# Side-chain swaps in a minibinder against a MobA-like protein

The target is a MobA-like NTP transferase domain-containing protein from Gammaproteobacteria.

Target sequence: MIDLAGIVILAGGESSRMGSPKALLKVPSISNMGLTIHHDKLVSLLEFHVQETFWAKSPVLIADNGKNFLNNECYLTNSFIKAIPDYIPNAGALSAITSAMQYLIQHEQNISLNSYVLVLSCDSLVHALSLSQIFIHQSKKQQAYYLKDDKQKAYPLLGAYRLDLLPLLEAYLESGERKVMKFLMSIDSKALPMPKEWHNLANFNNKNEFELALQYL

Starting binder sequence: MTPAERRKKRLKELNAEKDKLGSEIHDALYELGPHHADHPGDTTSPKYLALQAKLEAKLIALEINLADVFDVVEADKAAREREARRNGR

Folding the sequences together gives this model.
Amino acid sequence: MIDLAGIVILAGGESSRMGSPKALLKVPSISNMGLTIHHDKLVSLLEFHVQETFWAKSPVLIADNGKNFLNNECYLTNSFIKAIPDYIPNAGALSAITSAMQYLIQHEQNISLNSYVLVLSCDSLVHALSLSQIFIHQSKKQQAYYLKDDKQKAYPLLGAYRLDLLPLLEAYLESGERKVMKFLMSIDSKALPMPKEWHNLANFNNKNEFELALQYL
Amino acid sequence: MTPAERRKKRLKELNAEKDKLGSEIHDALYELGPHHADHPGDTTSPKYLALQAKLEAKLIALEINLADVFDVVEADKAAREREARRNGR
């Protein structure tokens, strides 16, 4: 059984095809249980993900590349929600994950290096709670877990990364390497099947596909 | 107590409730994990249904809690805006 030491939400990605960052796309404020958290409001995609982490007992870290996308007072009063800088500026998702691990190890009392950070990207509509349910019954033997669909596409930013990877991540990034799958193939990582019903939630690259993905919420 | 002090007290109460619900949800998730490992693919047994219902009840309570937080934050924001208008006349 793995322990989650924290959650990192990757919100610093760009989307040239959408004309704006995906973190700012507007979605309905709808939970897994179908209740509207905000009666009358669309929320940002980042807010959508943050709302679905309020069950967590551990830090929720926002890797927003310094852009401060999360500015609603209701989230800023939560002591568990923190924006973090990248480890190396503009060095991709592993730099954000590295910074998240550094934060957790430095700021959390009695942290175990055998615990994991849950990783999710604002590139999807997959909730942190649903994602965590896939990983929490897995063994601590694997250094990382990530999802793979039935078409063999890997989703390394829907995953769980063990904190003792930190020195390897630092060395990898300091050497100039950036590719996430290359890193995962170099360690004891395991791909788990992504539920088929998540395909449309995890695969949108333009406005039309995003609008279709919303129908599956 | 002033209205502002009541809102601050209410937010503190809501945050304590959120922390308690978070612990209960965490425990429910970690109870489901061993069950799934022992009984792969079970979605119909009384034990699975009870564990899932326990998780769902706590998630609903958390969603209500978040909605209440939003209501208090919006009321506080509106009050600060009224006071700012009075002071800027």

All structures and binding effects described here are computed predictions, not measurements.

## His36→Ser

His36, on the binder's first helix, rests against the target's His137. With serine in its place, predicted binding is essentially unchanged, and the starting design remains the parent, the best design so far on which each variant is built. Ser36 makes no lasting contact, but the binder's Ala37 now meets His137, which may make up for the loss.

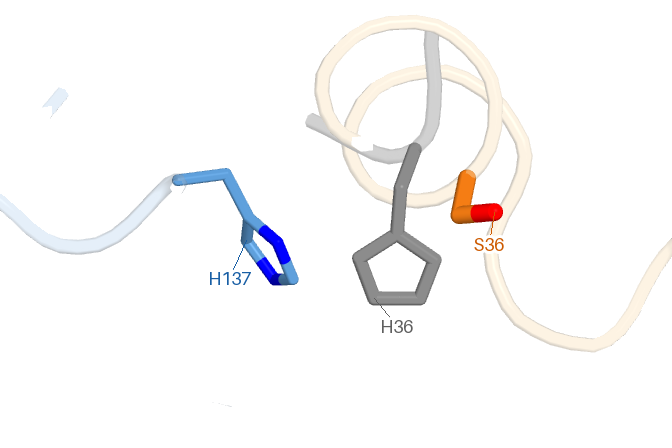
His36→Ser beside target His137, with the old side chain in gray, the new one in orange and the target in blue. The close-ups each come from a single predicted structure, whose polar contacts are dashed; a bond that most other predictions lack is treated as absent in the text.

## Tyr30→Lys

Tyr30, also on the first helix, lies against target Met1 and Ile136 and hydrogen-bonds to the backbone of Ile2. The swap to lysine is predicted to be harmful and is dropped. The variant cannot be placed reliably on the target, so its contacts are unknown. A flexible, charged chain is probably a poor substitute for an aromatic ring on this nonpolar patch.

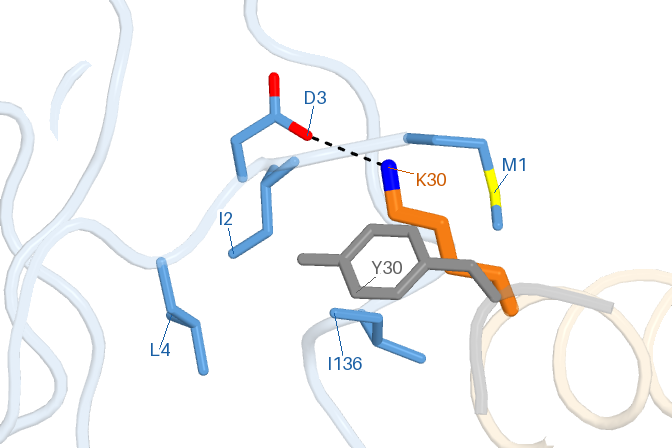
Tyr30→Lys with target Met1, Ile2, Asp3, Leu4 and Ile136.

## His36→Gln and Leu59→His

This variant replaces both His36, next to target His137, and Leu59, which reaches from the second helix to target Met33 and Leu129. Predicted binding is stronger, and the variant becomes the parent.

Gln36 stays against His137, while His59 keeps Leu129 and adds a hydrogen bond to target Glu52. The binder shifts: its Gln52 gains a hydrogen bond to target Gln133, its Tyr30 loses the bond to Ile2, and its residues 56 and 59 leave Met33. A ring that can both cover a leucine and donate to a carboxylate plausibly suits this spot, although the effects of the two swaps cannot be separated.

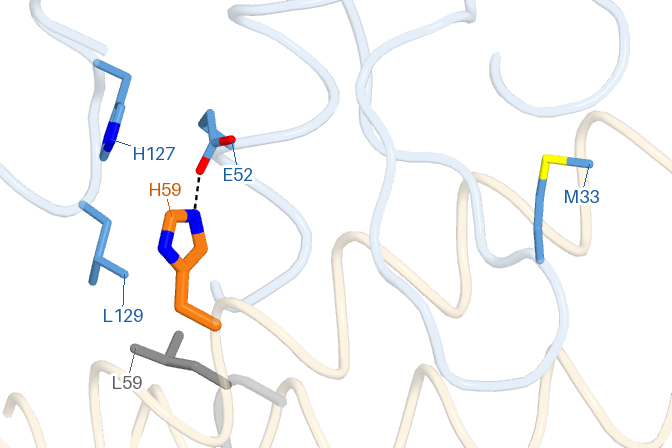
Leu59→His among target Met33, Glu52, His127 and Leu129.

## Glu63→His

On the second helix, Glu63 touches target Ile30 and holds its negative charge close to that of target Glu52. Histidine here has a positive predicted effect and is carried forward. His63 retains Ile30, reaches target Gln51 and hydrogen-bonds to Glu52. Relief of the repulsion between carboxylates is a likely reason, with the new bond a possible contributor.

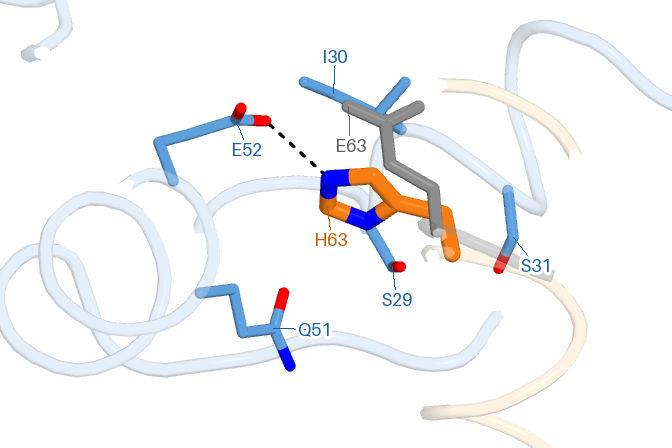
Glu63→His near target Ile30, Ser31, Gln51 and Glu52.

## Ile25→Tyr and His63→Thr

Ile25, on the first helix, nestles against target Trp55 and Leu129, while His63 engages target Ile30, Gln51 and Glu52. When they become tyrosine and threonine, predicted binding is much weaker, so the parent stands.

Tyr25 keeps the same partners, but Thr63 touches only target Ile37, and the bond from binder Gln52 to target Gln133 disappears. The bulky tyrosine may disturb the fit, or the β-branched threonine may sit poorly in its helix. Neither can be blamed alone.

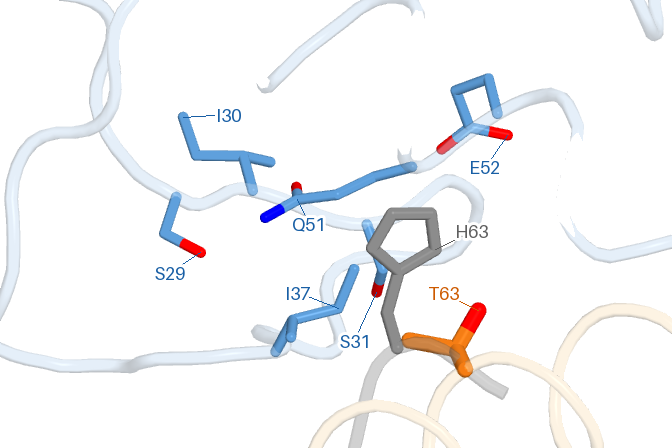
His63→Thr with target Ile30, Ile37, Gln51 and Glu52.

## His63→Ser

Here only His63 changes, trading the ring that contacts target Ile30, Gln51 and Glu52 for a small hydroxyl side chain. The swap is predicted to be harmless but offers no gain, and the parent keeps histidine. Ser63 merely grazes Ile30. Since the hydrogen bond to Glu52 appears dispensable, the earlier benefit at this position probably comes mostly from removing the glutamate.

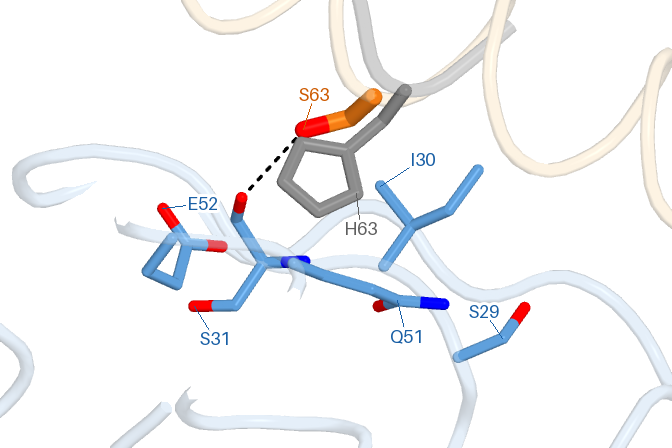
His63→Ser near target Ile30, Ser31, Gln51 and Glu52.

## Ser23→Thr and Gly33→Ala

Two first-helix residues each gain a methyl group: Ser23, which brushes target Lys57, and Gly33, just within reach of target Met1, Ile136 and His137. Predicted binding stays about the same, and neither swap is kept.

Thr23 hydrogen-bonds to Lys57, Ala33 settles against the glycine's former neighbours, and binder Leu55 meets target Gln133. The added contacts do not explain the flat result.

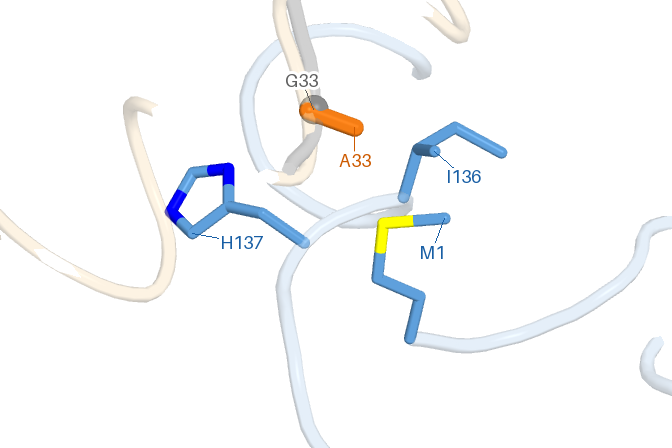
Gly33→Ala beside target Met1, Ile136 and His137.

## Gly22→Val

At Gly22 the first helix passes target Phe54 and Trp55 with only the lightest contact. Valine reduces predicted binding, so the glycine stays.

Val22 presses on target Trp55 and Lys57, and binder His26 and Leu62 form new contacts with Trp55. Meanwhile, binder Lys18 loses target Phe54, Ile25 loses Leu129, and His59 fits less closely against Glu52. The branched side chain may act as a wedge, making local contacts at the expense of the wider fit.

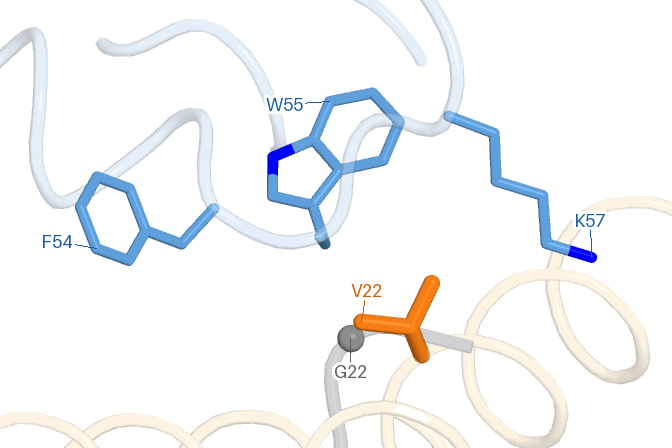
Gly22→Val with target Phe54, Trp55 and Lys57.

## Val73→Leu

The binder's Val73, well along the second helix, leans on the target's Glu73. The predicted effect of leucine is neutral, and the parent is retained. Although longer, Leu73 only skims target Asn72, Glu73 and Cys74, which suggests that close packing here matters little.

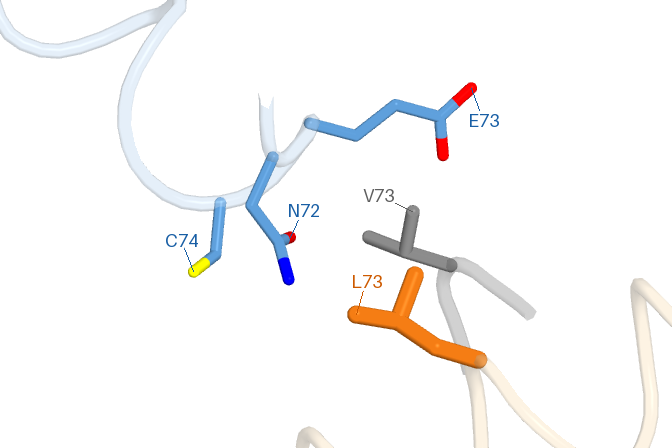
Val73→Leu beside target Asn72, Glu73 and Cys74.

## Leu32→Asn and Gln36→Tyr

On the first helix, Leu32 contacts target Gln133, and Gln36 contacts target His137. Replacing them with asparagine and tyrosine is predicted to be very harmful, and both swaps are discarded.

No dependable model of the complex emerges, so contacts cannot account for the loss. Asparagine removes nonpolar surface and favors helices less than leucine does, while tyrosine may be too large for its site. Either or both could be responsible.

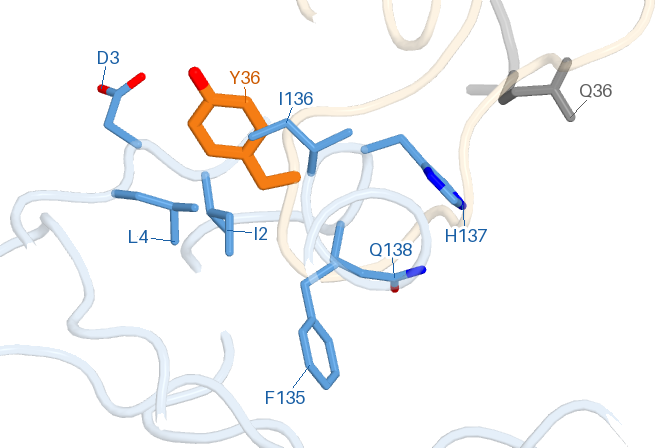
Gln36→Tyr, with the variant laid onto the parent's pose, near target Ile2, Leu4, Ile136 and His137.

## Leu66→Pro and Arg80→Lys

Both swaps fall in the second helix, where Leu66 sits against target Gln51 and Phe54, and Arg80 forms a salt bridge with target Glu73. Predicted binding is sharply reduced, and the variant is set aside.

The binder moves, and neither Pro66 nor Lys80 holds a steady contact with the target. Proline is the likelier cause, since it lacks the amide hydrogen that a helix needs, but the lost salt bridge may also count.

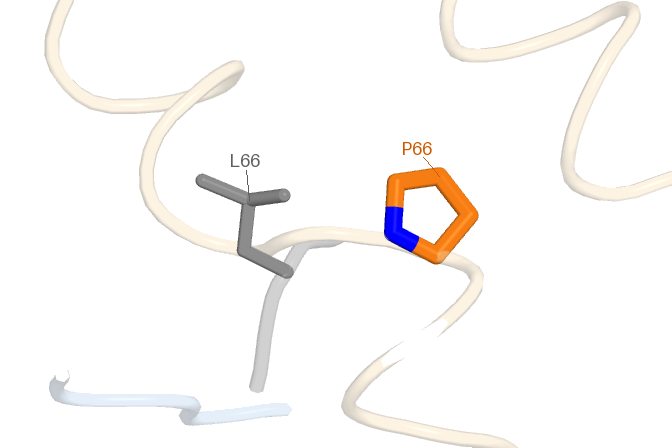
Leu66→Pro, with the parent laid onto the variant's pose and no target residue close enough to be drawn.

## Leu29→Glu and Tyr30→Ile

Leu29 extends from the first helix to target Trp55, Ser132, Gln133 and Ile136, and its neighbour Tyr30 also touches Ile136. With glutamate and isoleucine at these positions, the predicted effect is strongly negative, and the parent stays as it is.

How this variant would sit on the target is uncertain. Burying a carboxylate beside tryptophan and isoleucine should be costly, because it sheds water without gaining a countercharge. The loss of the Tyr30 ring may contribute too, as the earlier lysine swap suggests.

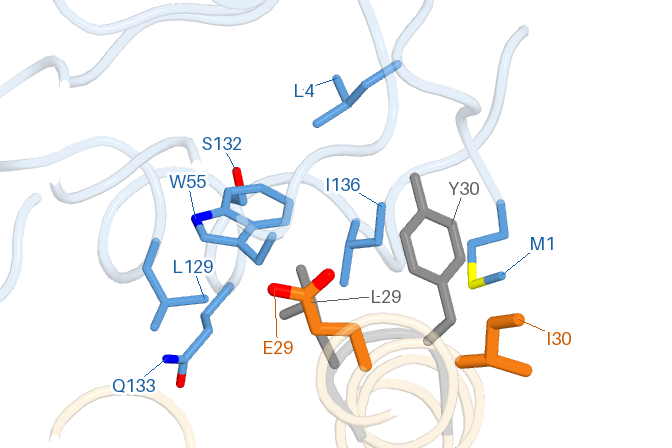
Leu29→Glu and Tyr30→Ile, laid onto the parent's pose, with target Trp55, Leu129, Ser132, Gln133 and Ile136.

## Lys18→Arg

Lys18, on the first helix, lies along target Phe54. Arginine leaves predicted binding about level and is not adopted. Arg18 touches the same ring, and binder Ile64 picks up target Ile37. Either long, positively charged side chain seems able to cover this aromatic surface.

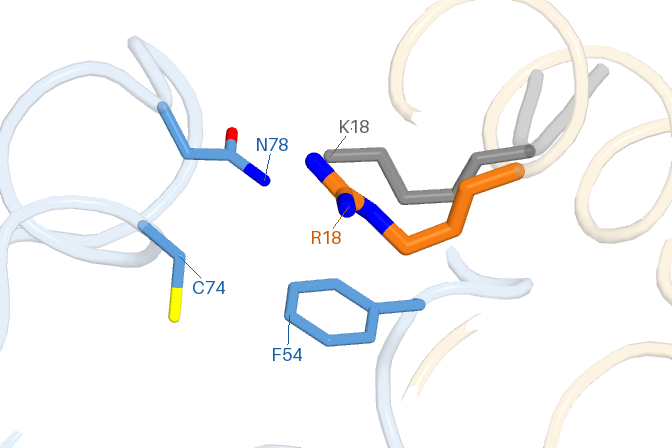
Lys18→Arg with target Phe54, Cys74 and Asn78.

## Ser23→Arg and His26→Glu

These swaps place opposite charges a turn apart on the first helix, where Ser23 lightly touches target Lys57 and His26 rests on both Trp55 and Lys57. Predicted binding is weaker, and the pair is not carried forward.

Glu26 keeps the histidine's partners and hydrogen-bonds to the backbone of Lys57, while binder Asp19 forms a salt bridge with that lysine. Arg23, however, brings a positive charge close to it, and binder Lys18 and Ile25 lose target Phe54 and Leu129, respectively. Repulsion and lost packing may together outweigh the new polar bonds.

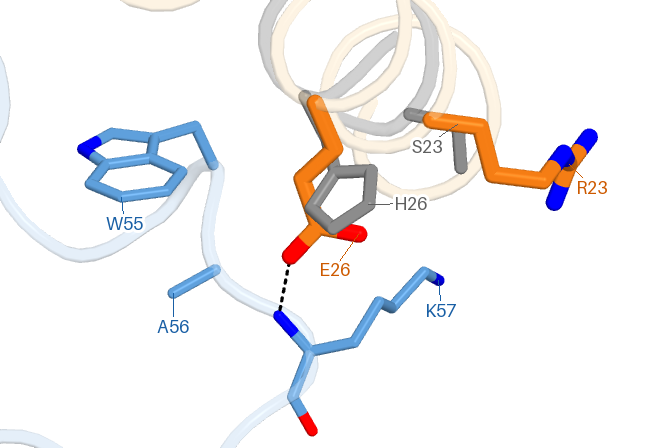
Ser23→Arg and His26→Glu beside target Trp55, Ala56 and Lys57.

## Pro34→Glu

Pro34, toward the end of the first helix, touches target Met1. Glutamate improves predicted binding, and this variant becomes the parent.

Glu34 still contacts Met1 and forms no salt bridge with the target. Elsewhere, binder Leu55 gains target Gln133, while His59 packs less closely on target Glu52. These small changes do not clearly explain the gain, though removing a proline may let the helix adopt a more favorable shape.

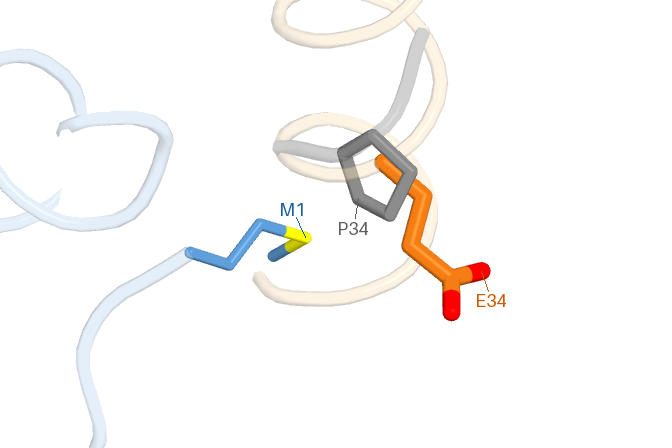
Pro34→Glu beside target Met1.

## The resulting design

The best design overall carries Pro34→Glu, His36→Gln, Leu59→His and Glu63→His. Its predicted binding is much stronger than that of the starting binder, and its interface is modelled with confidence.

Final binder sequence: MTPAERRKKRLKELNAEKDKLGSEIHDALYELGEHQADHPGDTTSPKYLALQAKLEAKHIALHINLADVFDVVEADKAAREREARRNGR

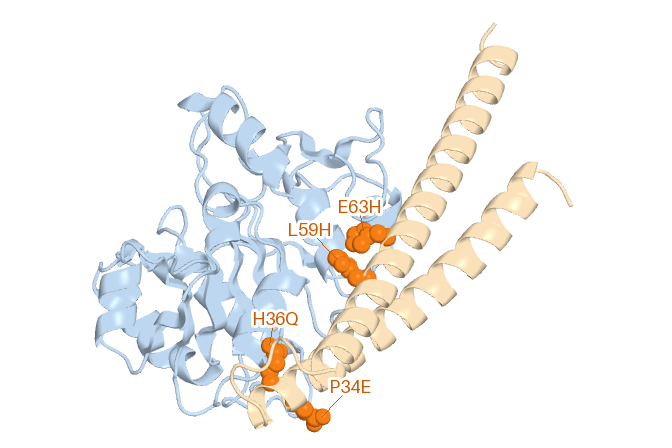
The whole final complex, with the target in pale blue, the binder in pale orange and the side chains that differ from the start as orange spheres.

## What this target wants from a binder

The predictions favor a first helix that presents nonpolar side chains to target Trp55, Leu129 and Ile136. Aliphatic Ile25 and Leu29 and aromatic Tyr30 supply that surface. Every variant altering one of them has weaker predicted binding, though only position 30 is tested alone. Nearby, glycine suits position 22 better than valine does, and either lysine or arginine at 18 covers target Phe54.

On the second helix, the models favor neutral, polar side chains facing target Glu52: histidine at 59, and histidine or serine at 63. The best design also keeps Leu66 against target Gln51 and Phe54, and Arg80 paired with target Glu73. Near target Met1, glutamate is preferred to proline at binder position 34, while positions 36 and 73 tolerate some modest changes.

The predictions argue against an acid beside target Glu52 and against lysine in place of Tyr30. Less directly, the paired swaps warn against a buried charge at 29, a positive charge beside target Lys57, proline within the second helix, and asparagine at 32 together with tyrosine at 36. Extra contacts alone do not ensure stronger predicted binding, especially when they displace existing ones.